# Substitutions in a helical minibinder against an acyl-CoA dehydrogenase/oxidase domain protein

## The starting design

The starting design was a 90-residue minibinder modelled against an acyl-CoA dehydrogenase/oxidase C-terminal domain-containing protein from Actinomycetes.

Target sequence: MNADQARRSARAHGLTATLTTMHDTLPERVLPCGPSGCCVLPEPALHDVAGVWTAGTVAVLDPAAVERLGRVETPDGPLAAVRYRGAPGPAGVPAPWSDWLARLAGLRLGLSEALLDATVAHLGDRRVGDTPLLLQQMIKGALADAVTEQIEIKIQLTGTPPPAESLAALHRQITMTDRMLLRLLGASGFTADGPGAVVNASELLADAWIGGEGWVP

Starting binder: MTVEEELKELQLRMTKLRKNPDPEEAKKLEKDFEELVDNVNEDEVADEDLEELDDFEKKMLLFLSEDEKEILGKDSPVQIIIKKRKKKKR

Here is the predicted structure of the unmutated complex.
């Protein structure tokens, strides 16, 4: 599953289903930890892992080195947040984390596109008379900005593979776009099963990789 | 050029229009998209390409048209193709 396939799947099937499929495509049921040893994965997938990405390489998982940091509830299934603190293995296979981070950006972009769809539908449902709320100039401007950001990210992900430093910027761009869309939803975005829960989980996925040392779910 | 490649060019042009508004380029973009859709072979186009065309058409209407009623319910040429294909797949 490449980044564009992850985007299409996340838009159609949601976060947890797509992330599960992405984990199933990894060659060796690995725990795909970022630079700080952090990972967010579907809760059931945690029990099937035999390897881990640590210190930039693929190593055999030491189960005693896995620290569970928390549980993240999403509308389509629970995620586990973990930290791996095991020693690096001997000279090993390089971990393909730029490729994984690109696939995560695809997944997150698809969720952002679904968030736009939901935002447009929500604002249309609030219509009174012949002119929907979507026609207000400020709302139209924010929607156009979000569309522009999403298209720019999509073009970068479906073209020549971006370098690692560009991927971090793409993930931050997705986060800012999602927050812009959530503001348009207002209180509706923060219901227990609402779009805010998906956006929070999407941000945690990225922050496990590009977040500061104080990353906590 | 494939449908995917032509659509990518239209998408890039639309992002530039947001940053640098140009009414003549906006009209040309809309015309070029209409020509792309007119040249689509309904029987050969992939479902994924139809979904991307439909998505772009809706997004373009957010940018380029002040007639928001078309966004809310009017069937577009792309939607007509999608509905015909869904009926065949039953």
């Amino acid at each position: 599953m490449n980044a564009d396939q992850a985007r299409r799947s996340a838009r159609a099937h949601g976060l947890t289903a797509t992330l599960t499929t992405m984990h199933d495509t990894l060659p060796e049921r690995v725990l795909p930890c970022g630079p700080s040893g952090c990972c967010v994965l579907p809760e059931p997938a945690l029990h099937d892992v035999a390897g881990v990405w640590t210190a930039g390489t693929v190593a055999v998982l030491d189960p005693a080195a896995v620290e569970r940091l928390g549980r993240v509830e999403t509308p389509d299934g629970p995620l586990a947040a973990v930290r791996y603190r095991g020693a690096p293995g001997p000279a090993g296979v390089p971990a393909p984390w730029s490729d994984w981070l690109a696939r995560l950006a695809g997944l997150r972009l698809g969720l952002s596109e679904a968030l736009l769809d939901a935002t447009v539908a929500h604002l249309g449902d609030r219509r009174v008379g012949d002119t929907p709320l979507l026609l207000q100039q400020m709302i139209k401007g924010a929607l156009a900005d979000a569309v522009t950001e999403q298209i720019e990210i999509k073009i970068q992900l479906t073209g020549t593979p971006p370098p690692a430093e560009s991927l971090a910027a793409l993930h931050r761009q997705i986060t800012m776009t999602d927050r812009m869309l959530l503001r348009l939803l207002g209180a509706s975005g923060f219901t227990a099963d609402g779009p805010g829960a998906v956006v929070n989980a999407s941000e945690l996925l990225a922050d496990a990789w590009i977040g500061g040392e104080g990353w906590v779910p | 050029m494939t449908v995917e490649e032509e659509l990518k060019e239209l998408q890039l042009r639309m992002t530039k229009l947001r940053k640098n508004p140009d009414p003549e380029e906006a009209k040309k973009l809309e015309k070029d998209f209409e020509e792309l859709v007119d040249n689509v072979n309904e029987d050969e186009v992939a479902d994924e390409d139809l979904e991307e065309l439909d998505d772009f058409e809706k997004k373009m209407l957010l940018f380029l048209s002040e007639d928001e009623k078309e966004i809310l319910g009017k069937d577009s040429p792309v939607q007509i193709i999608i509905k015909k294909r869904k009926k065949k797949k039953r």

The binder lay against a mostly helical surface through its helices 1 and 3. On helix 1, Lys8, Gln11, Leu12 and Thr15 covered a patch formed by target Thr148, Ile151, Glu152 and Ile155, while binder Arg18 and Lys19 made salt bridges to target Asp145 and Glu152, respectively. On helix 3, Glu52 paired with target Arg7, Arg8 and Lys154, and Asp55 with target Arg11. Farther along, binder Lys59 rested on target Val147, and Phe63 on target Ala144.

Every structure and binding effect described here was computed, not measured. Each mutant was built from the best design up to that point, called the parent sequence, and compared with it.

## E66D

E66D was predicted to strengthen binding. Glu66, in a binder loop, had only grazed target Lys140, and the shorter aspartate kept the charge but had no persistent partner. Elsewhere, binder Asp55 no longer sat near the like-charged target Glu113. Reduced repulsion may have helped, although the link was indirect. The substitution was carried forward.

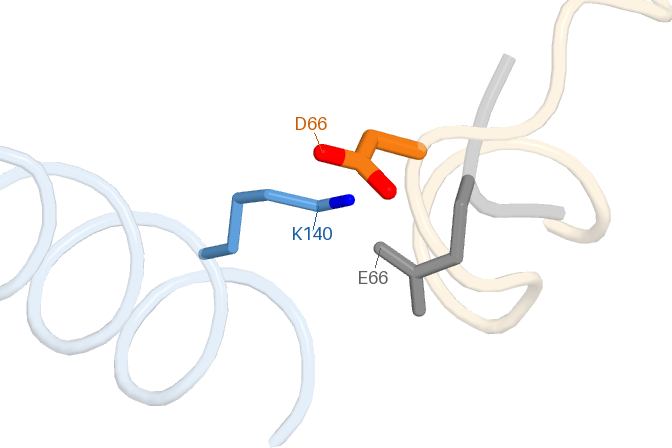
E66D beside target Lys140, with the old side chain in gray, the new one in orange and target residues in blue. The close-ups each come from a single predicted structure, whose polar contacts are dashed; the text follows the consensus of the predictions, so the two can differ.

## E34V

The E34V mutant scored above the parent sequence and replaced it. Neither glutamate nor valine at this helix 2 position held a contact with the target. Binder Leu62 gained packing against target Val120, while binder Asp55 returned to the vicinity of target Glu113. A subtle shift in how the binder sat was possible, but no direct contact explained the gain.

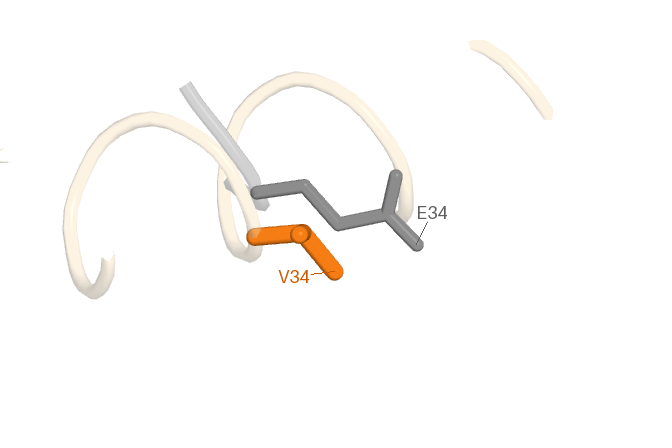
E34V, with no target residue near enough to be drawn.

## M14R and D55Y

Together, M14R and D55Y were computed to be strongly unfavorable. On helix 1, Met14 had brushed target Val147 and Ile151, whereas arginine hydrogen-bonded to target Thr148 and the Ala144 backbone. On helix 3, Tyr55 gave up the aspartate's salt bridge to target Arg11 for packing, and hydrogen-bonded to target Gln150 and the Glu113 backbone. The new bonds perhaps failed to repay the lost ion pair or the cost of placing a charge against nonpolar surface.

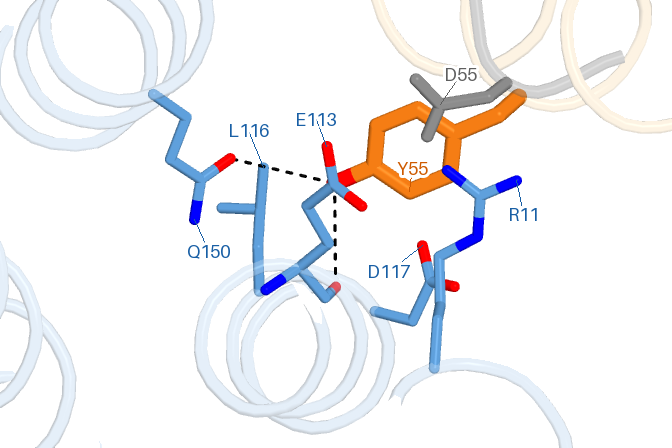
D55Y among target Arg11, Glu113, Leu116, Asp117 and Gln150.

## T15E

Predicted affinity decreased sharply with T15E. Thr15 of helix 1 had nestled among target Thr148, Ile151 and Glu152, and the mutant could not be placed reliably on the target. Glutamate was probably too long for this site, and would also have brought a negative charge toward target Glu152.

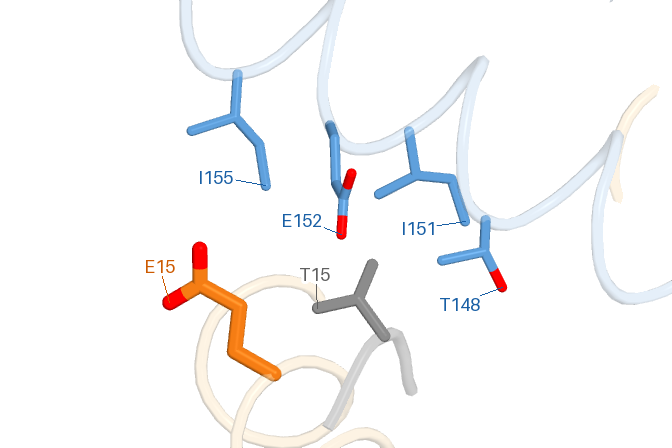
T15E overlaid on the parent's pose, with target Thr148, Ile151, Glu152 and Ile155.

## Q11E and S65P

The predicted effect of Q11E with S65P was roughly neutral, and the parent sequence was retained. Glu11 on helix 1 kept the glutamine's packing against target Ile151 and added a salt bridge to target Lys154. In the binder loop, proline removed the backbone hydrogen bond from Ser65 to target Lys140. A gain and a loss may have cancelled, though neither was tested alone.

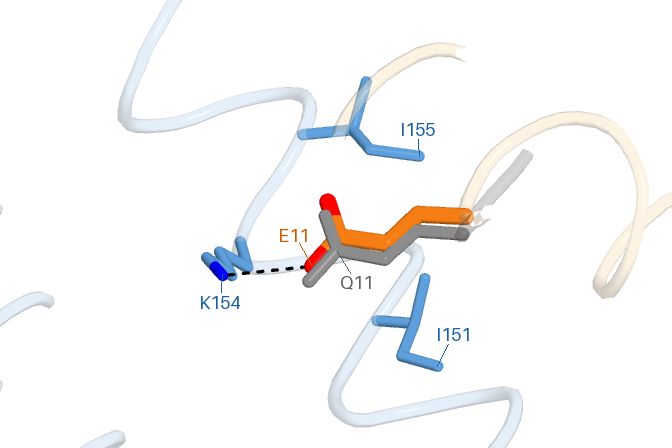
Q11E near target Ile151, Lys154 and Ile155.

## E68F

E68F was predicted to weaken binding. Glu68 on helix 4 had formed a salt bridge with target Arg127 and leaned on target Pro132, both loop residues. Phenylalanine instead lay against target Gly124, Leu134 and Leu135. This hydrophobic contact apparently did not make up for the charge pair.

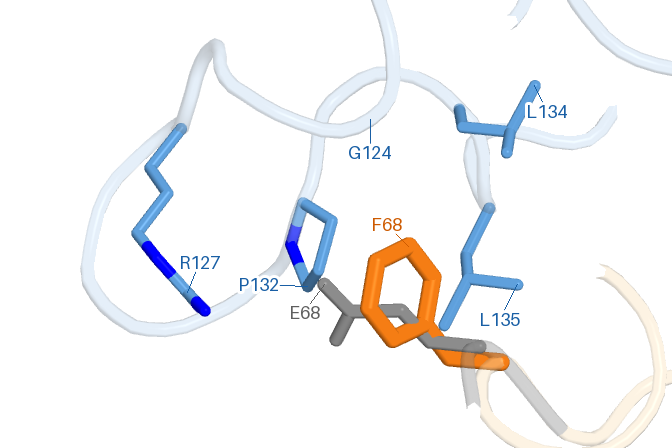
E68F with target Gly124, Arg127, Pro132, Leu134 and Leu135.

## E68M

E68M also scored below the parent sequence. The flexible, uncharged methionine lost the contacts with target Arg127 and Pro132 and found no lasting replacement. Taken with the phenylalanine result, this suggested that the position contributed mainly through its negative charge.

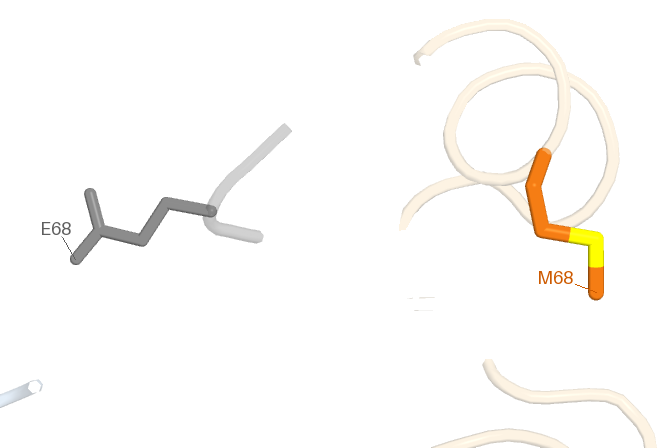
E68M, with the parent binder overlaid on the mutant's pose and no target residue close enough to show.

## E52R

The predicted effect of E52R was strongly negative. In the parent sequence, Glu52 on helix 3 bridged target Arg7 and Lys154, and reversing its charge left no dependable model of the complex. Repulsion between arginine and this basic patch was the likely cause.

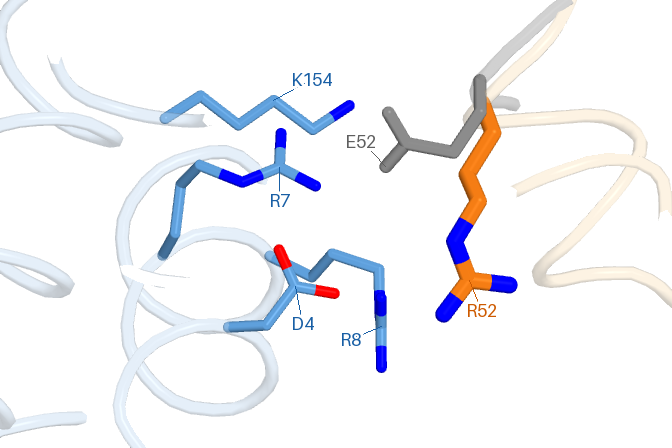
E52R superimposed on the parent's pose, near target Asp4, Arg7, Arg8 and Lys154.

## E48N and E52F

The mutant combining E48N and E52F scored far below the parent sequence. Both removed acids from helix 3: Glu48 had lightly touched target Arg8, and Glu52 had paired with target Arg7 and Lys154. No convincing bound arrangement emerged. Lost charge complementarity was a plausible reason, but the separate effects were unresolved.

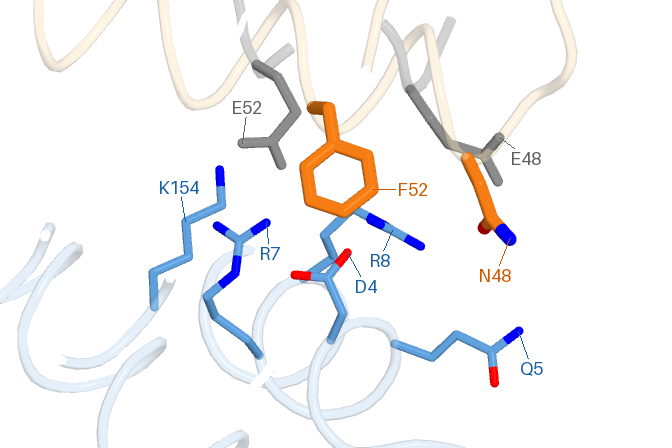
E48N and E52F placed on the parent's pose, with target Asp4, Gln5, Arg7, Arg8 and Lys154.

## L62F and F63N

L62F with F63N was predicted to weaken binding greatly. On helix 3, Leu62 had contacted target Val120, and Phe63 had covered target Ala144 and Val147. The mutant's placement was too uncertain to assign contacts. A bulky ring at binder position 62 may have crowded the interface, a polar amide at 63 may have suited the nonpolar surface poorly, or both.

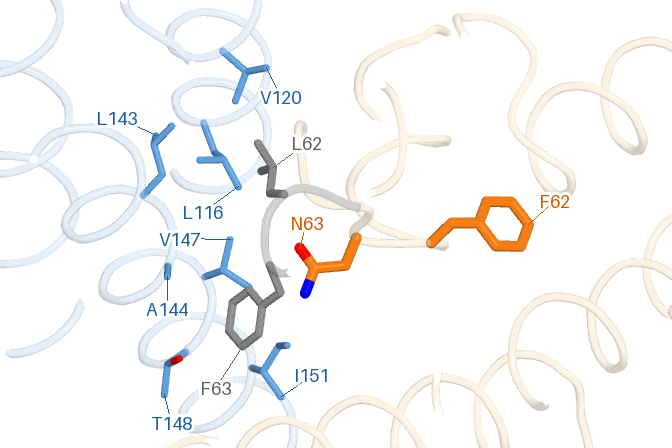
L62F and F63N overlaid on the parent's pose, with target residues including Leu116, Val120, Ala144 and Val147.

## K8H

K8H left predicted affinity essentially unchanged and was not kept. Lys8, early in helix 1, had skimmed target Ile155, Thr158 and Gly159, while histidine settled against Ile155. The exchange suggested that this peripheral position did not depend on lysine's charge or reach.

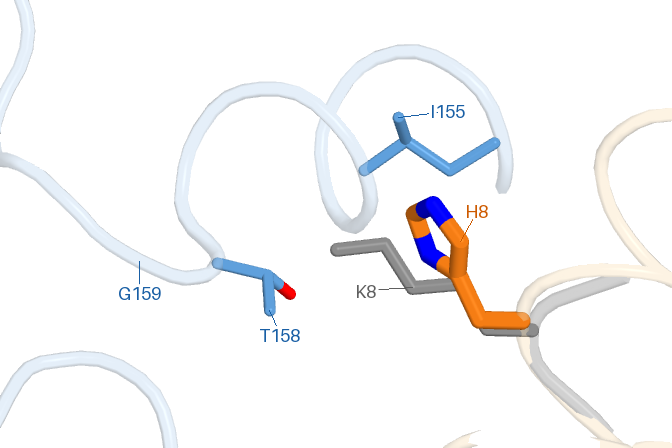
K8H beside target Ile155, Thr158 and Gly159.

## E52D and L62K

Predicted affinity decreased steeply when E52D was paired with L62K. The model gave no trustworthy binding geometry. Aspartate preserved the charge that had engaged target Arg7 and Lys154, with less reach, whereas lysine put a charge where binder Leu62 had met target Val120. Burying that charge looked the costlier change chemically, though this mutant alone could not show it.

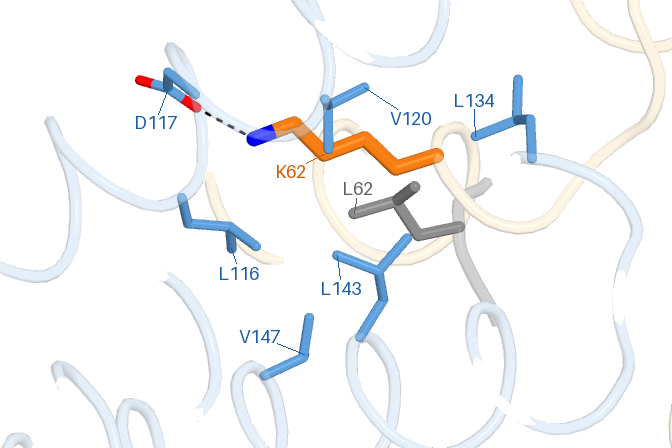
L62K among target Leu116, Asp117, Val120, Leu134, Leu143 and Val147.

## L12V and E52D

L12V with E52D was computed to be favorable, and both entered the parent sequence. On helix 1, the smaller Val12 touched target Ile155 more lightly than leucine had, and binder Gln11 picked up contact there. Binder Asp52 kept the salt bridges to target Arg7 and Lys154 and added Arg8, which also engaged binder Glu51 and the Glu48 backbone.

The shorter acid may have fitted the basic patch more closely, although its contribution was not isolated. Its acceptance here also pointed to L62K as the main liability in the preceding mutant.

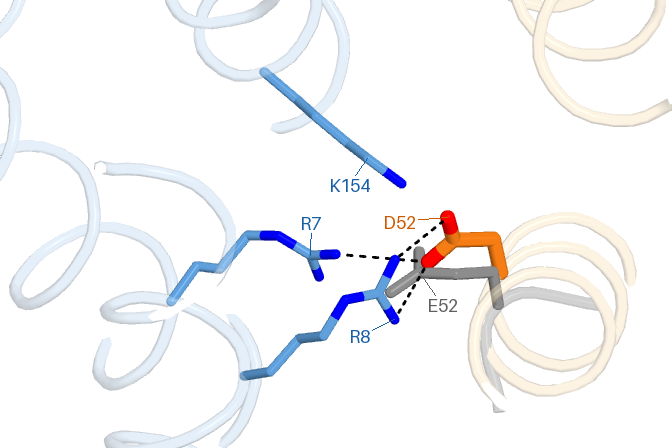
E52D with target Arg7, Arg8 and Lys154.

## Q11E and T15A

Combining Q11E and T15A had a large negative predicted effect. Binder Glu11 again paired with target Lys154, but binder Asp52 lost its own bridge to that lysine. Ala15 scarcely reached target Thr148, Ile151 and Glu152, against which threonine had fitted. Because Q11E had earlier belonged to a neutral pair, lost threonine packing was the likelier cause, though competition for the lysine could have contributed.

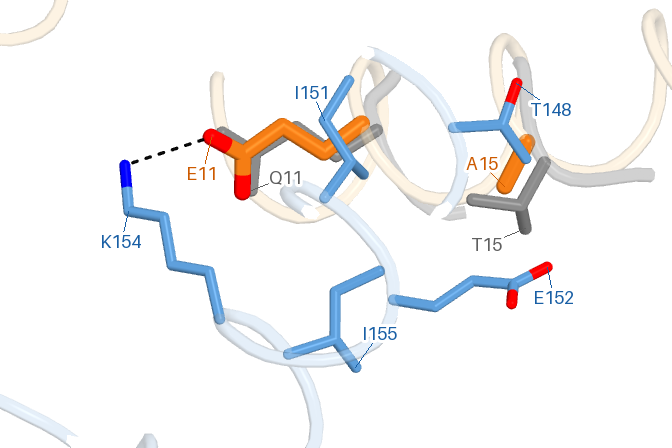
Q11E and T15A facing target Thr148, Ile151, Glu152, Lys154 and Ile155.

## T15K

The T15K mutant scored far below the parent sequence. Lysine might in principle have paired with target Glu152, yet no reliable complex was obtained. With both an acid and a base disfavored in place of binder Thr15, fit against target Thr148 and Ile151 seemed to matter more than the sign of the charge.

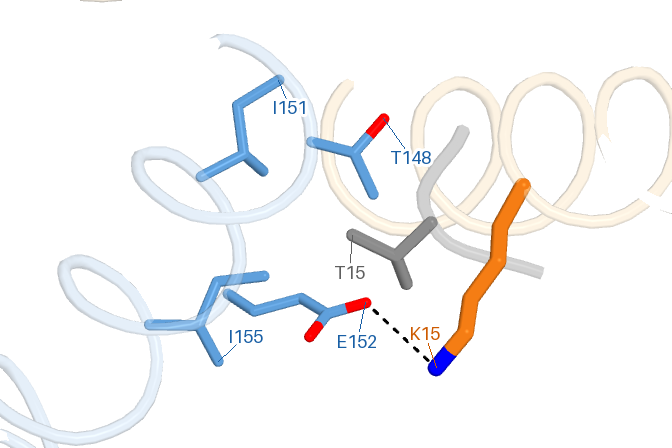
T15K near target Thr148, Ile151, Glu152 and Ile155.

## R18E and D66E

R18E with D66E was computed to be highly unfavorable. In the parent sequence, Arg18 on helix 1 bridged to target Asp145 and lay against target Thr148, and the loop residue Asp66 by now paired with target Lys140. The mutant had no well-defined placement. Setting one acid opposite another at binder position 18 was probably costly, but the pair also undid the favorable E66D.

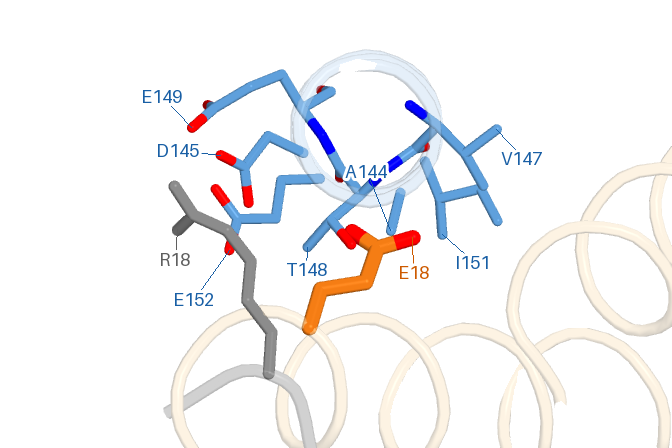
R18E superimposed on the parent's pose, with target residues including Ala144, Asp145, Thr148 and Glu152.

## T15R

T15R was predicted to weaken binding severely. The threonine's packing against target Thr148, Ile151 and Glu152 gave way to a complex too uncertain to interpret. Across the variants at this helix 1 position, a consistent reading was that glutamate, lysine and arginine were too long or too charged, and alanine too small.

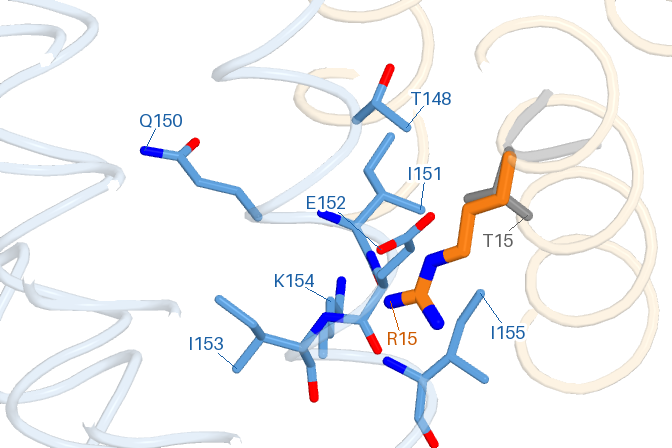
T15R placed on the parent's pose, with target residues including Thr148, Ile151, Glu152 and Ile155.

## M14L and F63V

Predicted affinity increased with M14L and F63V, and both were kept. On helix 1, Leu14 made lighter contact with target Ile151 than methionine had. On helix 3, Phe63 had been only grazing target Ala144 and Thr148 in this parent, whereas valine sat against Ala144 and Val147. A compact side chain may have matched that surface better, even as binder Gln11, Thr15 and Arg18 shed some packing. Neither substitution could be credited separately.

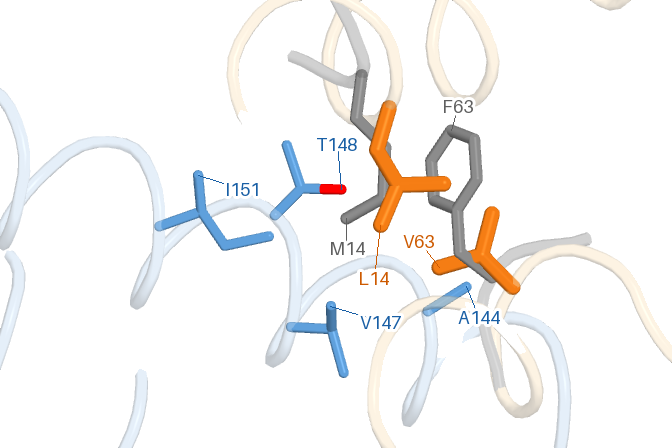
M14L and F63V beside target Ala144, Val147, Thr148 and Ile151.

## The final design

The best design overall carried L12V, M14L, E34V, E52D, F63V and E66D. It scored far above the starting design, and its interface was predicted with confidence.

Final binder: MTVEEELKELQVRLTKLRKNPDPEEAKKLEKDFVELVDNVNEDEVADEDLEDLDDFEKKMLLVLSDDEKEILGKDSPVQIIIKKRKKKKR

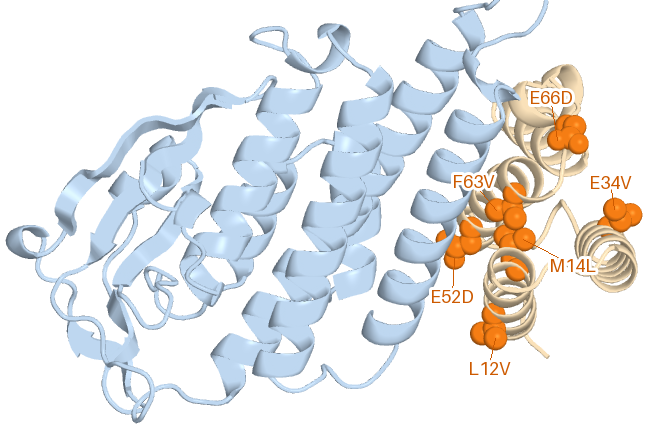
The whole final complex, with the target in pale blue, the binder in pale orange and side chains that differ from the start as orange spheres.

## What this target wants from a binder

The predictions favored compact side chains at the center of the interface. Binder Thr15 fitted against target Thr148 and Ile151, with Gln11 alongside. Aliphatic binder residues suited the neighboring nonpolar surface: Leu62 against target Leu116, Val120 and Val147, and Val63 against target Ala144 and Val147. Binder Ile71 and Leu72 extended this packing to target Leu134.

Around that center, the models favored complementary charges. An acid at binder position 52, aspartate in the best design, faced target Arg7, Arg8 and Lys154. Binder Arg18 and Lys19 met target Asp145 and Glu152, while binder Asp66 and Glu68 met target Lys140 and Arg127.

The predictions argued against long, charged residues at binder position 15, a positive charge at 52 and hydrophobic replacements at 68. With less certainty, since these came in pairs, they disfavored alanine at 15, an acid at 18, phenylalanine at 52, lysine or phenylalanine at 62, asparagine at 63, and Arg14 combined with Tyr55. New packing or hydrogen bonds gained at the expense of the salt bridges at binder positions 55 and 68 did not raise predicted affinity.